Scientist: The target is an ACT domain-containing protein from Hyphomicrobiales: MTNLAQPFVLTLTCDDRAGIVAAVTSQLHVLDTNIVESNQYWDRATNCFFMRIAFTPSGETSADRIERGLAPVLGQFEMQGRLIDCRKVTS

The starting nanobody is: QVQLQESGGGLVQAGGSLRLSCAVSGITASDLNHYWYRQAPGKQRELVAIIDGDGGKQYADSAKGRFTISRDNTKNTVYLQMDNLKPEDTAVYYCNAGRGLQGYWGQGTQVTVSS

Co-folded model of the target and the binder:
């Protein structure tokens, strides 16, 4: 009886610039996801931006579909990222 | 260590063709999704093409019908064939590869299309 859905977790890093949060969250909306938790940190001394988002999909999707859907935003801001599918962490 | 190295850029006249290569070392290329991006001076880096681990392909509207992404598993290399090139295609082209958005970037190769 372990049917509770686990979220995806996305972490992102890049140099800080205007519009990162809006672009990321807008694209997640296009992908029909529901944001559960969002944390951002900006290190002013190094101008590094960090973001962690936990979200659940509204319907069937895969980590691969989400990764491909985020590719334009990752390019736009020259980001590095990691997407973890918490629904299937061990398989 | 995983490394990506682009090559095949250069100067070409409009209407011409180039084939870009992205040599992958340190990991099997078919285990990753591969992306081609480009960045023109003063513009944001934009996605051009995707090839996934199963060989599925996607293209940006600006590339459809002119560009073809492919992978040669025996050479562990991803290609971007660019045909009917236009001056608007002038940019630095980057390959990127990732699993779960964990990405590796190459250093880029310059493509210049003269009119």
């Amino acid at each position: 009886m372990t049917n509770l859905a686990q979220p995806f977790v996305l972490t992102l890093t890049c140099d800080d610039r205007a519009g990162i949060v809006a672009a990321v969250t807008s694209q997640l909306h296009v992908l029909d996801t529901n944001i559960v938790e969002s944390n951002q940190y900006w290190d002013r001394a190094t101008n590094c931006f960090f973001m962690r988002i936990a979200f659940t999909p509204s319907g069937e999707t895969s980590a691969d579909r989400i990764e491909r859907g985020l590719a334009p935003v990752l390019g736009q801001f020259e980001m590095q990222g990691r997407l973890i599918d918490c629904r299937k962490v061990t398989s | 260590q995983v490394q990506l190295q682009e090559s095949g850029g250069g100067l070409v006249q409009a209407g011409g063709s180039l084939r870009l290569s992205c040599a992958v070392s340190g990991i099997t290329a078919s285990d990753l999704n591969h992306y081609w991006y480009r960045q023109a001076p003063g513009k944001q880096r934009e996605l051009v093409a995707i090839i996934d681990g199963d060989g599925g392909k996607q293209y940006a509207d600006s590339a459809k019908g002119r560009f073809t992404i492919s992978r040669d598993n025996t050479k562990n290399t991803v290609y971007l064939q660019m045909d009917n090139l236009k001056p608007e295609d002038t940019a630095v082209y980057y390959c990127n590869a990732g699993r779960g958005l964990q990405g590796y970037w190459g250093q880029g190769t310059q493509v210049t299309v003269s009119s």

Where do they meet?

Colleague: Along the target's helical stretch from Ala63 to Gln76, the loop at Glu78 and Met79, and the strand through Leu83. Numbering is sequential along each chain, with no antibody scheme. Nothing here is measured; every structure and outcome is a prediction.

Scientist: The first round is Gly98Lys/Leu101Trp in CDR3. Gly98 grazes target Glu67, while Leu101 nestles among Glu67, Leu74 and residues 81 to 83. What happens?

Colleague: The pair is predicted to impair binding, and no reliable pose emerges. Added bulk may crowd the site, though neither mutation is isolated.

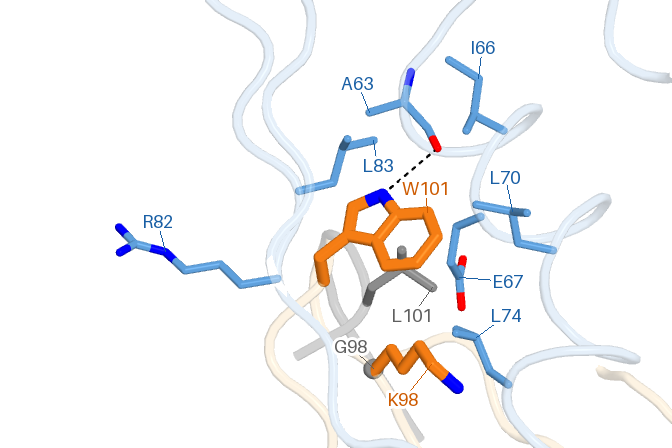
Gly98Lys/Leu101Trp near target Glu67, Leu74 and Leu83, with old side chains gray, new ones orange and target residues blue. Each close-up shows one of several predicted models, with close polar atoms joined by dashes; only those that persist from model to model count as bonds in the text.

Scientist: What about Tyr35Phe in CDR1? The tyrosine hydrogen-bonds to target Glu67 and lies against it and Ala71.

Colleague: Predicted binding is essentially unchanged. Phenylalanine loses the bond but keeps the packing, suggesting the hydroxyl is dispensable.

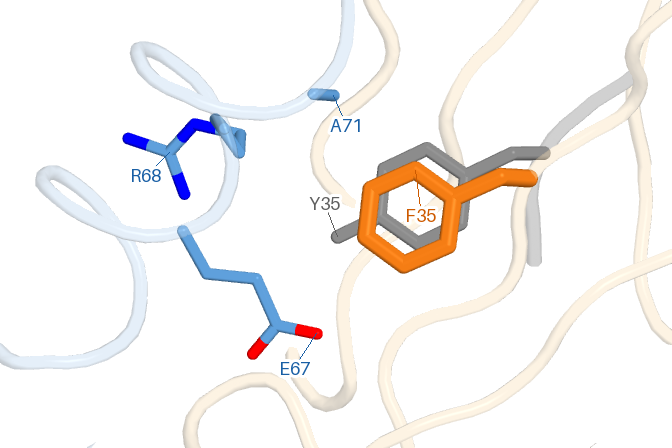
Tyr35Phe beside target Glu67, Arg68 and Ala71.

Scientist: And Asn33Leu/Tyr35Leu? Both CDR1 residues hydrogen-bond to target Glu67, and Asn33 also to Asp64.

Colleague: That underperforms in silico, leaving the pose uncertain. Leucines supply neither hydrogen-bonding side chains nor a flat ring, and either loss could matter.

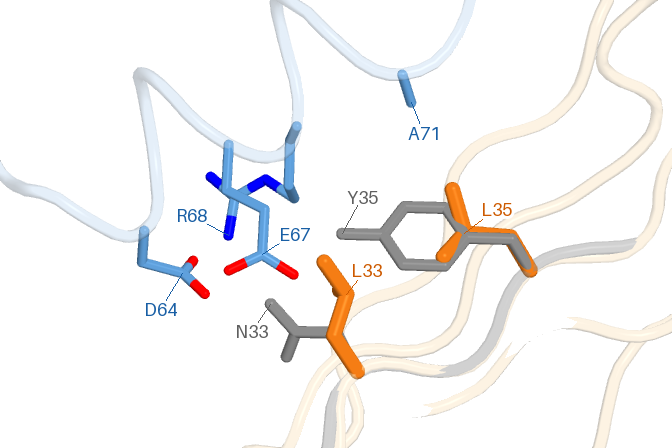
Asn33Leu/Tyr35Leu overlaid on the earlier pose, near target Asp64, Glu67 and Ala71.

Scientist: Tyr35Glu/Gly98Ala changes two neighbors of target Glu67, one bonded to it and one just brushing it.

Colleague: The calculation strongly disfavors it and finds no dependable arrangement. Repulsion between the two glutamates is plausible, although the alanine may contribute.

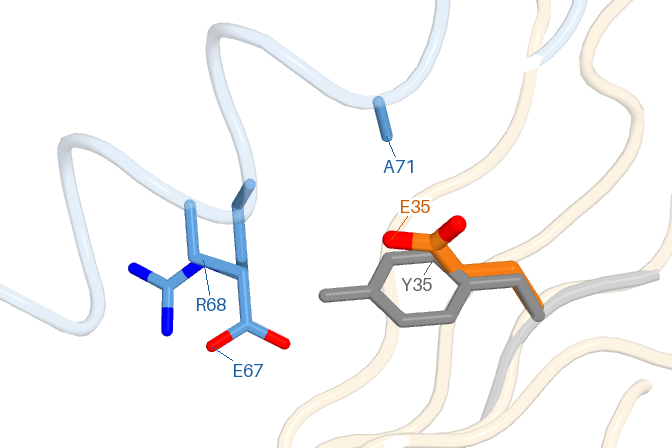
Tyr35Glu overlaid on the earlier pose, near target Glu67, Arg68 and Ala71.

Scientist: Does Gln58Asn matter? This CDR2 glutamine hardly reaches target Arg68.

Colleague: It leaves predicted binding about level. The shorter amide makes no lasting contact, but there is apparently little to lose.

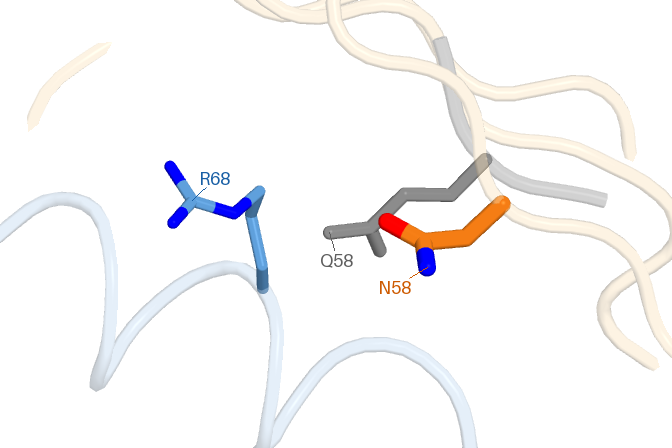
Gln58Asn near target Arg68.

Scientist: Next is Gly103Asp, where CDR3 skims target Gly81.

Colleague: It is predicted to diminish binding sharply, with no trustworthy pose. A carboxylate may sit poorly near the target's backbone carbonyls and acidic Glu78.

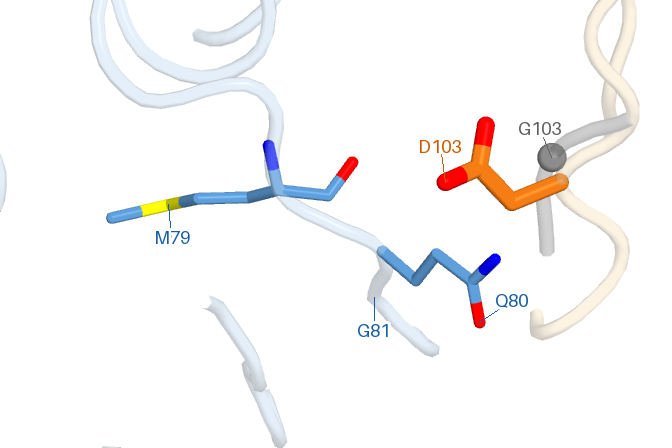
Gly103Asp overlaid on the earlier pose, near target Met79, Gln80 and Gly81.

Scientist: How does Ile50Gln fare? This CDR2 isoleucine rests against target Arg68.

Colleague: It is disfavored by the calculation, and the docking becomes unclear. Arginine's hydrocarbon stem probably prefers a nonpolar neighbor.

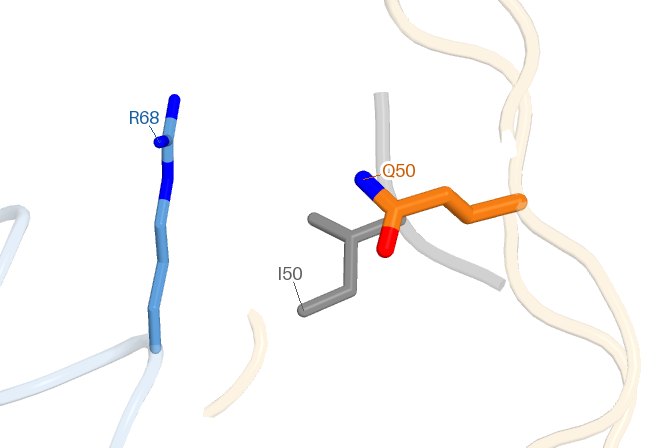
Ile50Gln beside target Arg68.

Scientist: Now Leu101His alone, replacing the leucine between target Leu74 and the strand.

Colleague: It performs about equally in silico. Histidine only brushes target Gly81 and Arg82, but nanobody Arg99 gains a salt bridge to target Asp64, which may offset the lost packing.

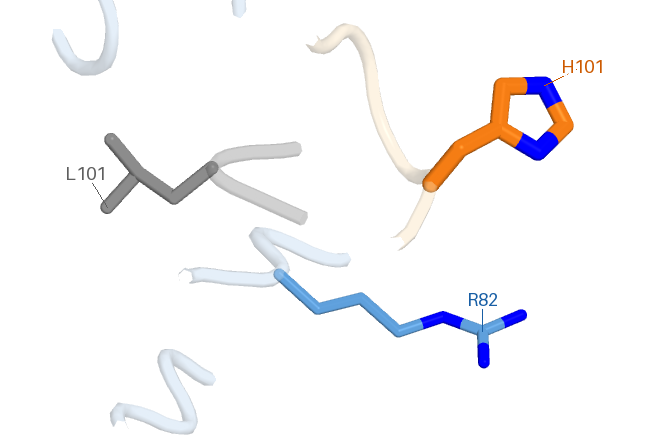
Leu101His near target Arg82, with the old binder overlaid on the new pose.

Scientist: What of Gly98Asn/Gly100Asn? Gly98 grazes target Glu67, and Gly100's backbone bonds to Glu67 and Leu83.

Colleague: This is predicted to boost binding greatly and becomes the current lead. Asn100 keeps both bonds and leans on target Leu83, while Asn98 still only grazes Glu67. Nanobody Gln102 trades its backbone bond to target Gly81 for packing against Arg82. Replacing two glycines may steady the loop, but the credit cannot be divided.

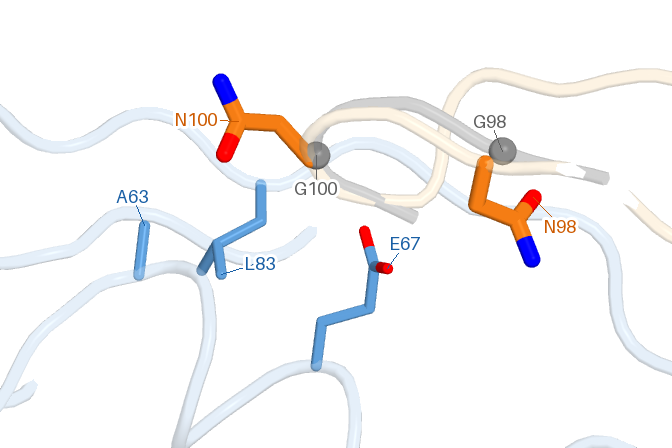
Gly98Asn/Gly100Asn near target Ala63, Glu67 and Leu83.

Scientist: On that lead comes Leu101Tyr/Gln102Asp. The leucine lies between target helix and strand, and the glutamine against Arg82.

Colleague: The pair underperforms in silico. Tyr101 reaches further, to target Leu10 and Leu70, and bonds to Glu67's backbone. Nanobody Gln44 gains a bond to target Gln76, but Asp102 leaves Arg82. That loss or the new charge may outweigh the added contacts.

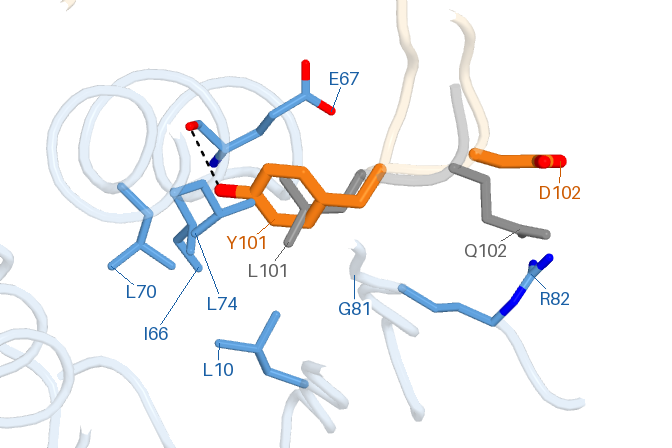
Leu101Tyr/Gln102Asp near target Leu10, Glu67, Leu70 and Arg82.

Scientist: And Tyr35Asn/Leu101Asp, replacing the ring on target Ala71 and the leucine on Leu74?

Colleague: Predicted binding is severely impaired, and no pose is convincing. Two packing groups vanish, and an acid would land near target Glu67; either could be responsible.

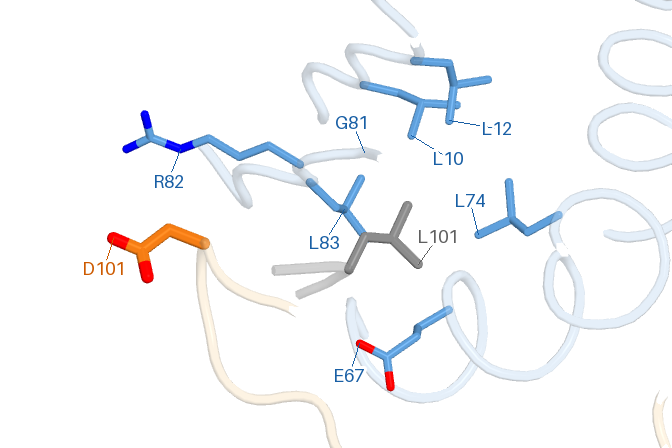
Leu101Asp overlaid on the earlier pose, near target Glu67, Leu74 and Leu83.

Scientist: Asn33Ala/Leu101Gln alters the residue bonded to target Asp64 and Glu67, plus that same leucine.

Colleague: It is heavily disfavored by the calculation, with the placement unresolved. Since histidine is tolerated at 101, losing Asn33's bonds may be important, though glutamine could also fit poorly.

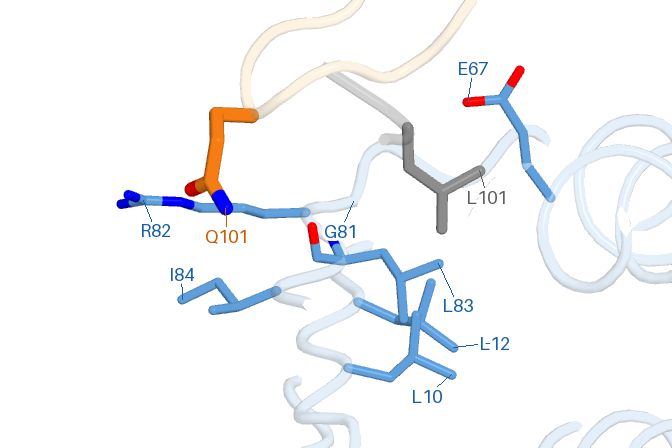
Leu101Gln overlaid on the earlier pose, near target Glu67, Arg82 and Leu83.

Scientist: Then Leu32Tyr/Asp52Thr? Leu32 in CDR1 has no regular contact. Asp52 in CDR2, initially salt-bridged to target Arg68, now scarcely meets it.

Colleague: The pair is predicted to improve binding and becomes the current lead. Neither new side chain adds a contact, so the cause is unclear. Elsewhere, nanobody Gln44 bonds to target Gln76, and Asn98 settles against target Glu67.

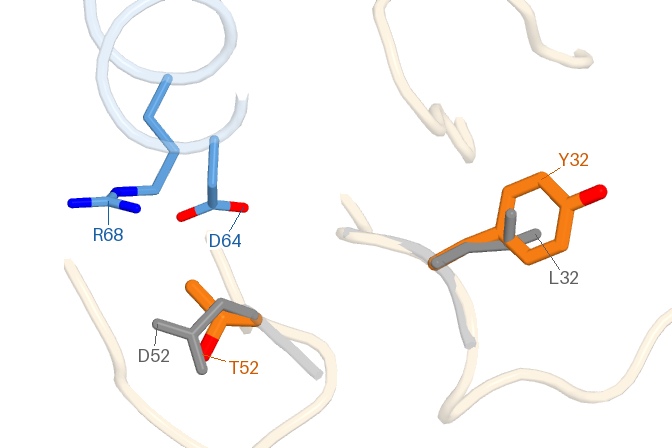
Leu32Tyr/Asp52Thr near target Asp64 and Arg68.

Scientist: What about Tyr35Met/Ile50Glu, at the contacts with target Glu67, Ala71 and Arg68?

Colleague: It underperforms badly in silico and yields no credible pose. Glutamate could in principle pair with Arg68, but losing the ring and the branched nonpolar group probably costs more.

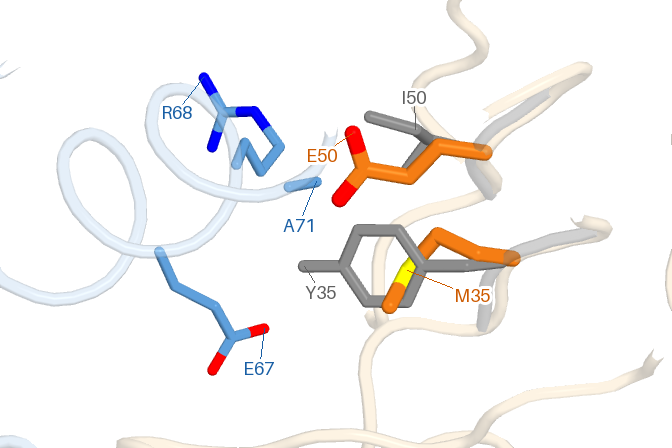
Tyr35Met/Ile50Glu overlaid on the earlier pose, near target Glu67, Arg68 and Ala71.

Scientist: Tyr35Arg/Arg99Phe replaces the tyrosine bonded to target Glu67 and a CDR3 arginine that just brushes it.

Colleague: A steep drop in binding is predicted, without a settled pose. An opposite charge beside Glu67 may not substitute for the ring, although Phe99 could share the blame.

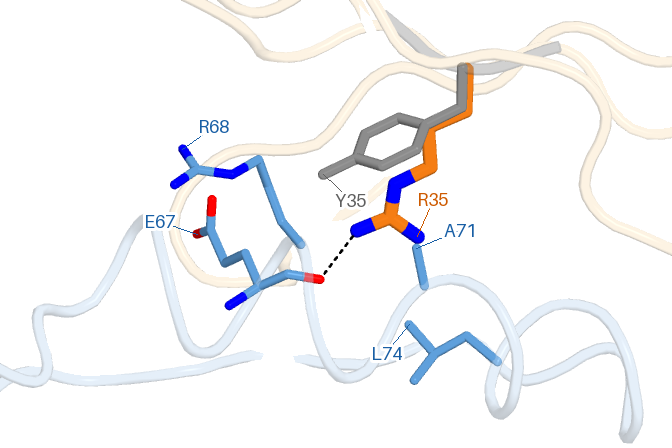
Tyr35Arg near target Glu67, Ala71 and Leu74.

Scientist: And Arg99Pro/Gln102Leu? The arginine grazes target Glu67, and the glutamine rests on Arg82.

Colleague: The calculation disfavors it. Both replacements make only glancing contact. Nanobody Asn100 stops leaning on target Leu83, and Leu101 loses its backbone bond to target Glu67, so the loop may be distorted.

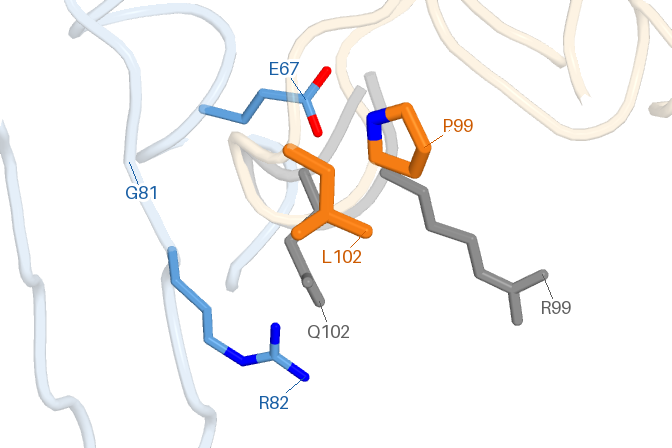
Arg99Pro/Gln102Leu near target Glu67, Gly81 and Arg82.

Scientist: Next, Gly103Gln. In the current lead this glycine has no persistent contact.

Colleague: It outperforms that design in silico and is carried forward. Glutamine hydrogen-bonds to the backbone of target Met79, which seems to outweigh losing nanobody Leu101's backbone bond to target Glu67.

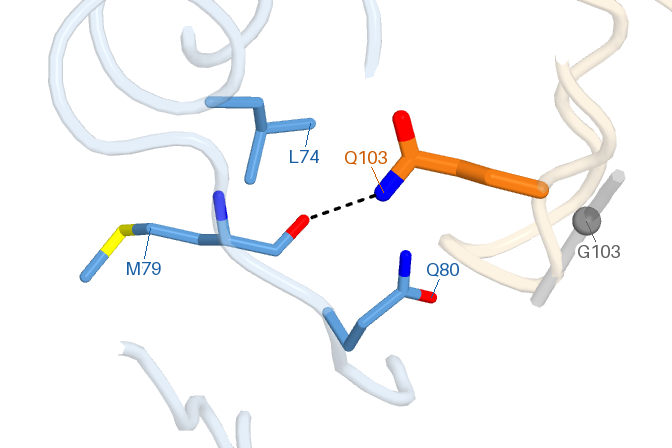
Gly103Gln near target Leu74, Met79 and Gln80.

Scientist: What does Gln103Glu do, at that bond to target Met79?

Colleague: It is predicted to impair binding drastically, leaving no reliable pose. Glutamate has nearly the same shape but cannot donate a hydrogen bond to a backbone carbonyl. Together with the aspartate result, this suggests negative charge is unwelcome here.

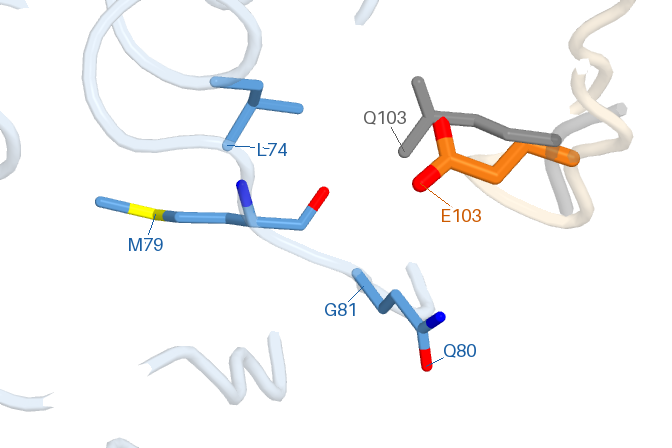
Gln103Glu overlaid on the earlier pose, near target Met79, Gln80 and Gly81.

Scientist: And Gln58Asp/Asn98Met? Gln58 now hydrogen-bonds to target Arg68, and Asn98 lies against Glu67.

Colleague: Predicted binding hardly moves, so the current lead stays. Asp58 loses Arg68, while Met98 extends to target Leu74. The backbones of nanobody Arg99 and Leu101 gain bonds to target Glu67, but nanobody Leu47 leaves target Ala71. Gains and losses may cancel.

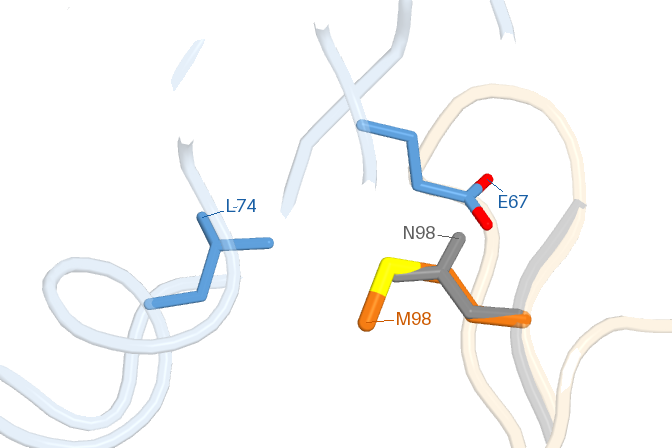
Asn98Met near target Glu67 and Leu74.

Scientist: Which design comes out best overall?

Colleague: The one carrying Leu32Tyr/Asp52Thr/Gly98Asn/Gly100Asn/Gly103Gln, which far outperforms the start in silico and has a well-defined predicted interface: QVQLQESGGGLVQAGGSLRLSCAVSGITASDYNHYWYRQAPGKQRELVAIITGDGGKQYADSAKGRFTISRDNTKNTVYLQMDNLKPEDTAVYYCNANRNLQQYWGQGTQVTVSS

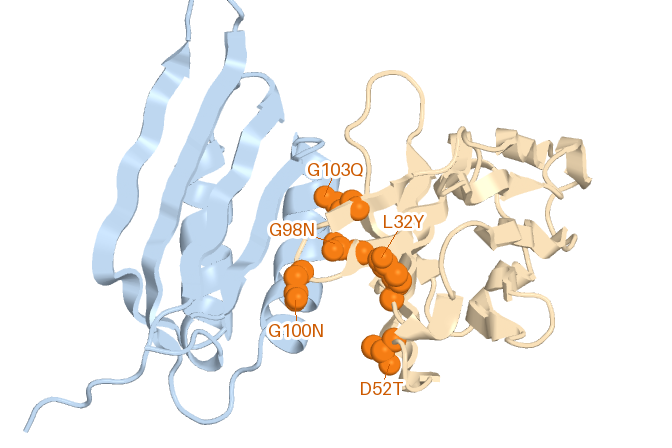
The final complex, with the target pale blue, the nanobody pale orange and side chains that differ from the start as orange spheres.

Scientist: So what does this target want?

Colleague: The predictions favor neutral polar groups around its Asp64 and Glu67, such as nanobody Asn33, with the paired asparagines at 98 and 100 and the backbone of 100 bonded to target Leu83. They favor an aromatic ring at 35 over target Ala71, nonpolar Ile50 against target Arg68, and glutamine at 103 for target Met79's backbone. Leucine suits 101, beside target Leu74, though histidine is tolerated. Framework Tyr37, Gln44, Arg45 and Leu47, never varied, cover the target from Ala71 to Glu78.

The clearest things to avoid are acids at 103 and glutamine at 50. Nonaromatic residues at 35, replacements for Asn33 and larger rings at 101 also look unfavorable, but that evidence comes only from paired mutations.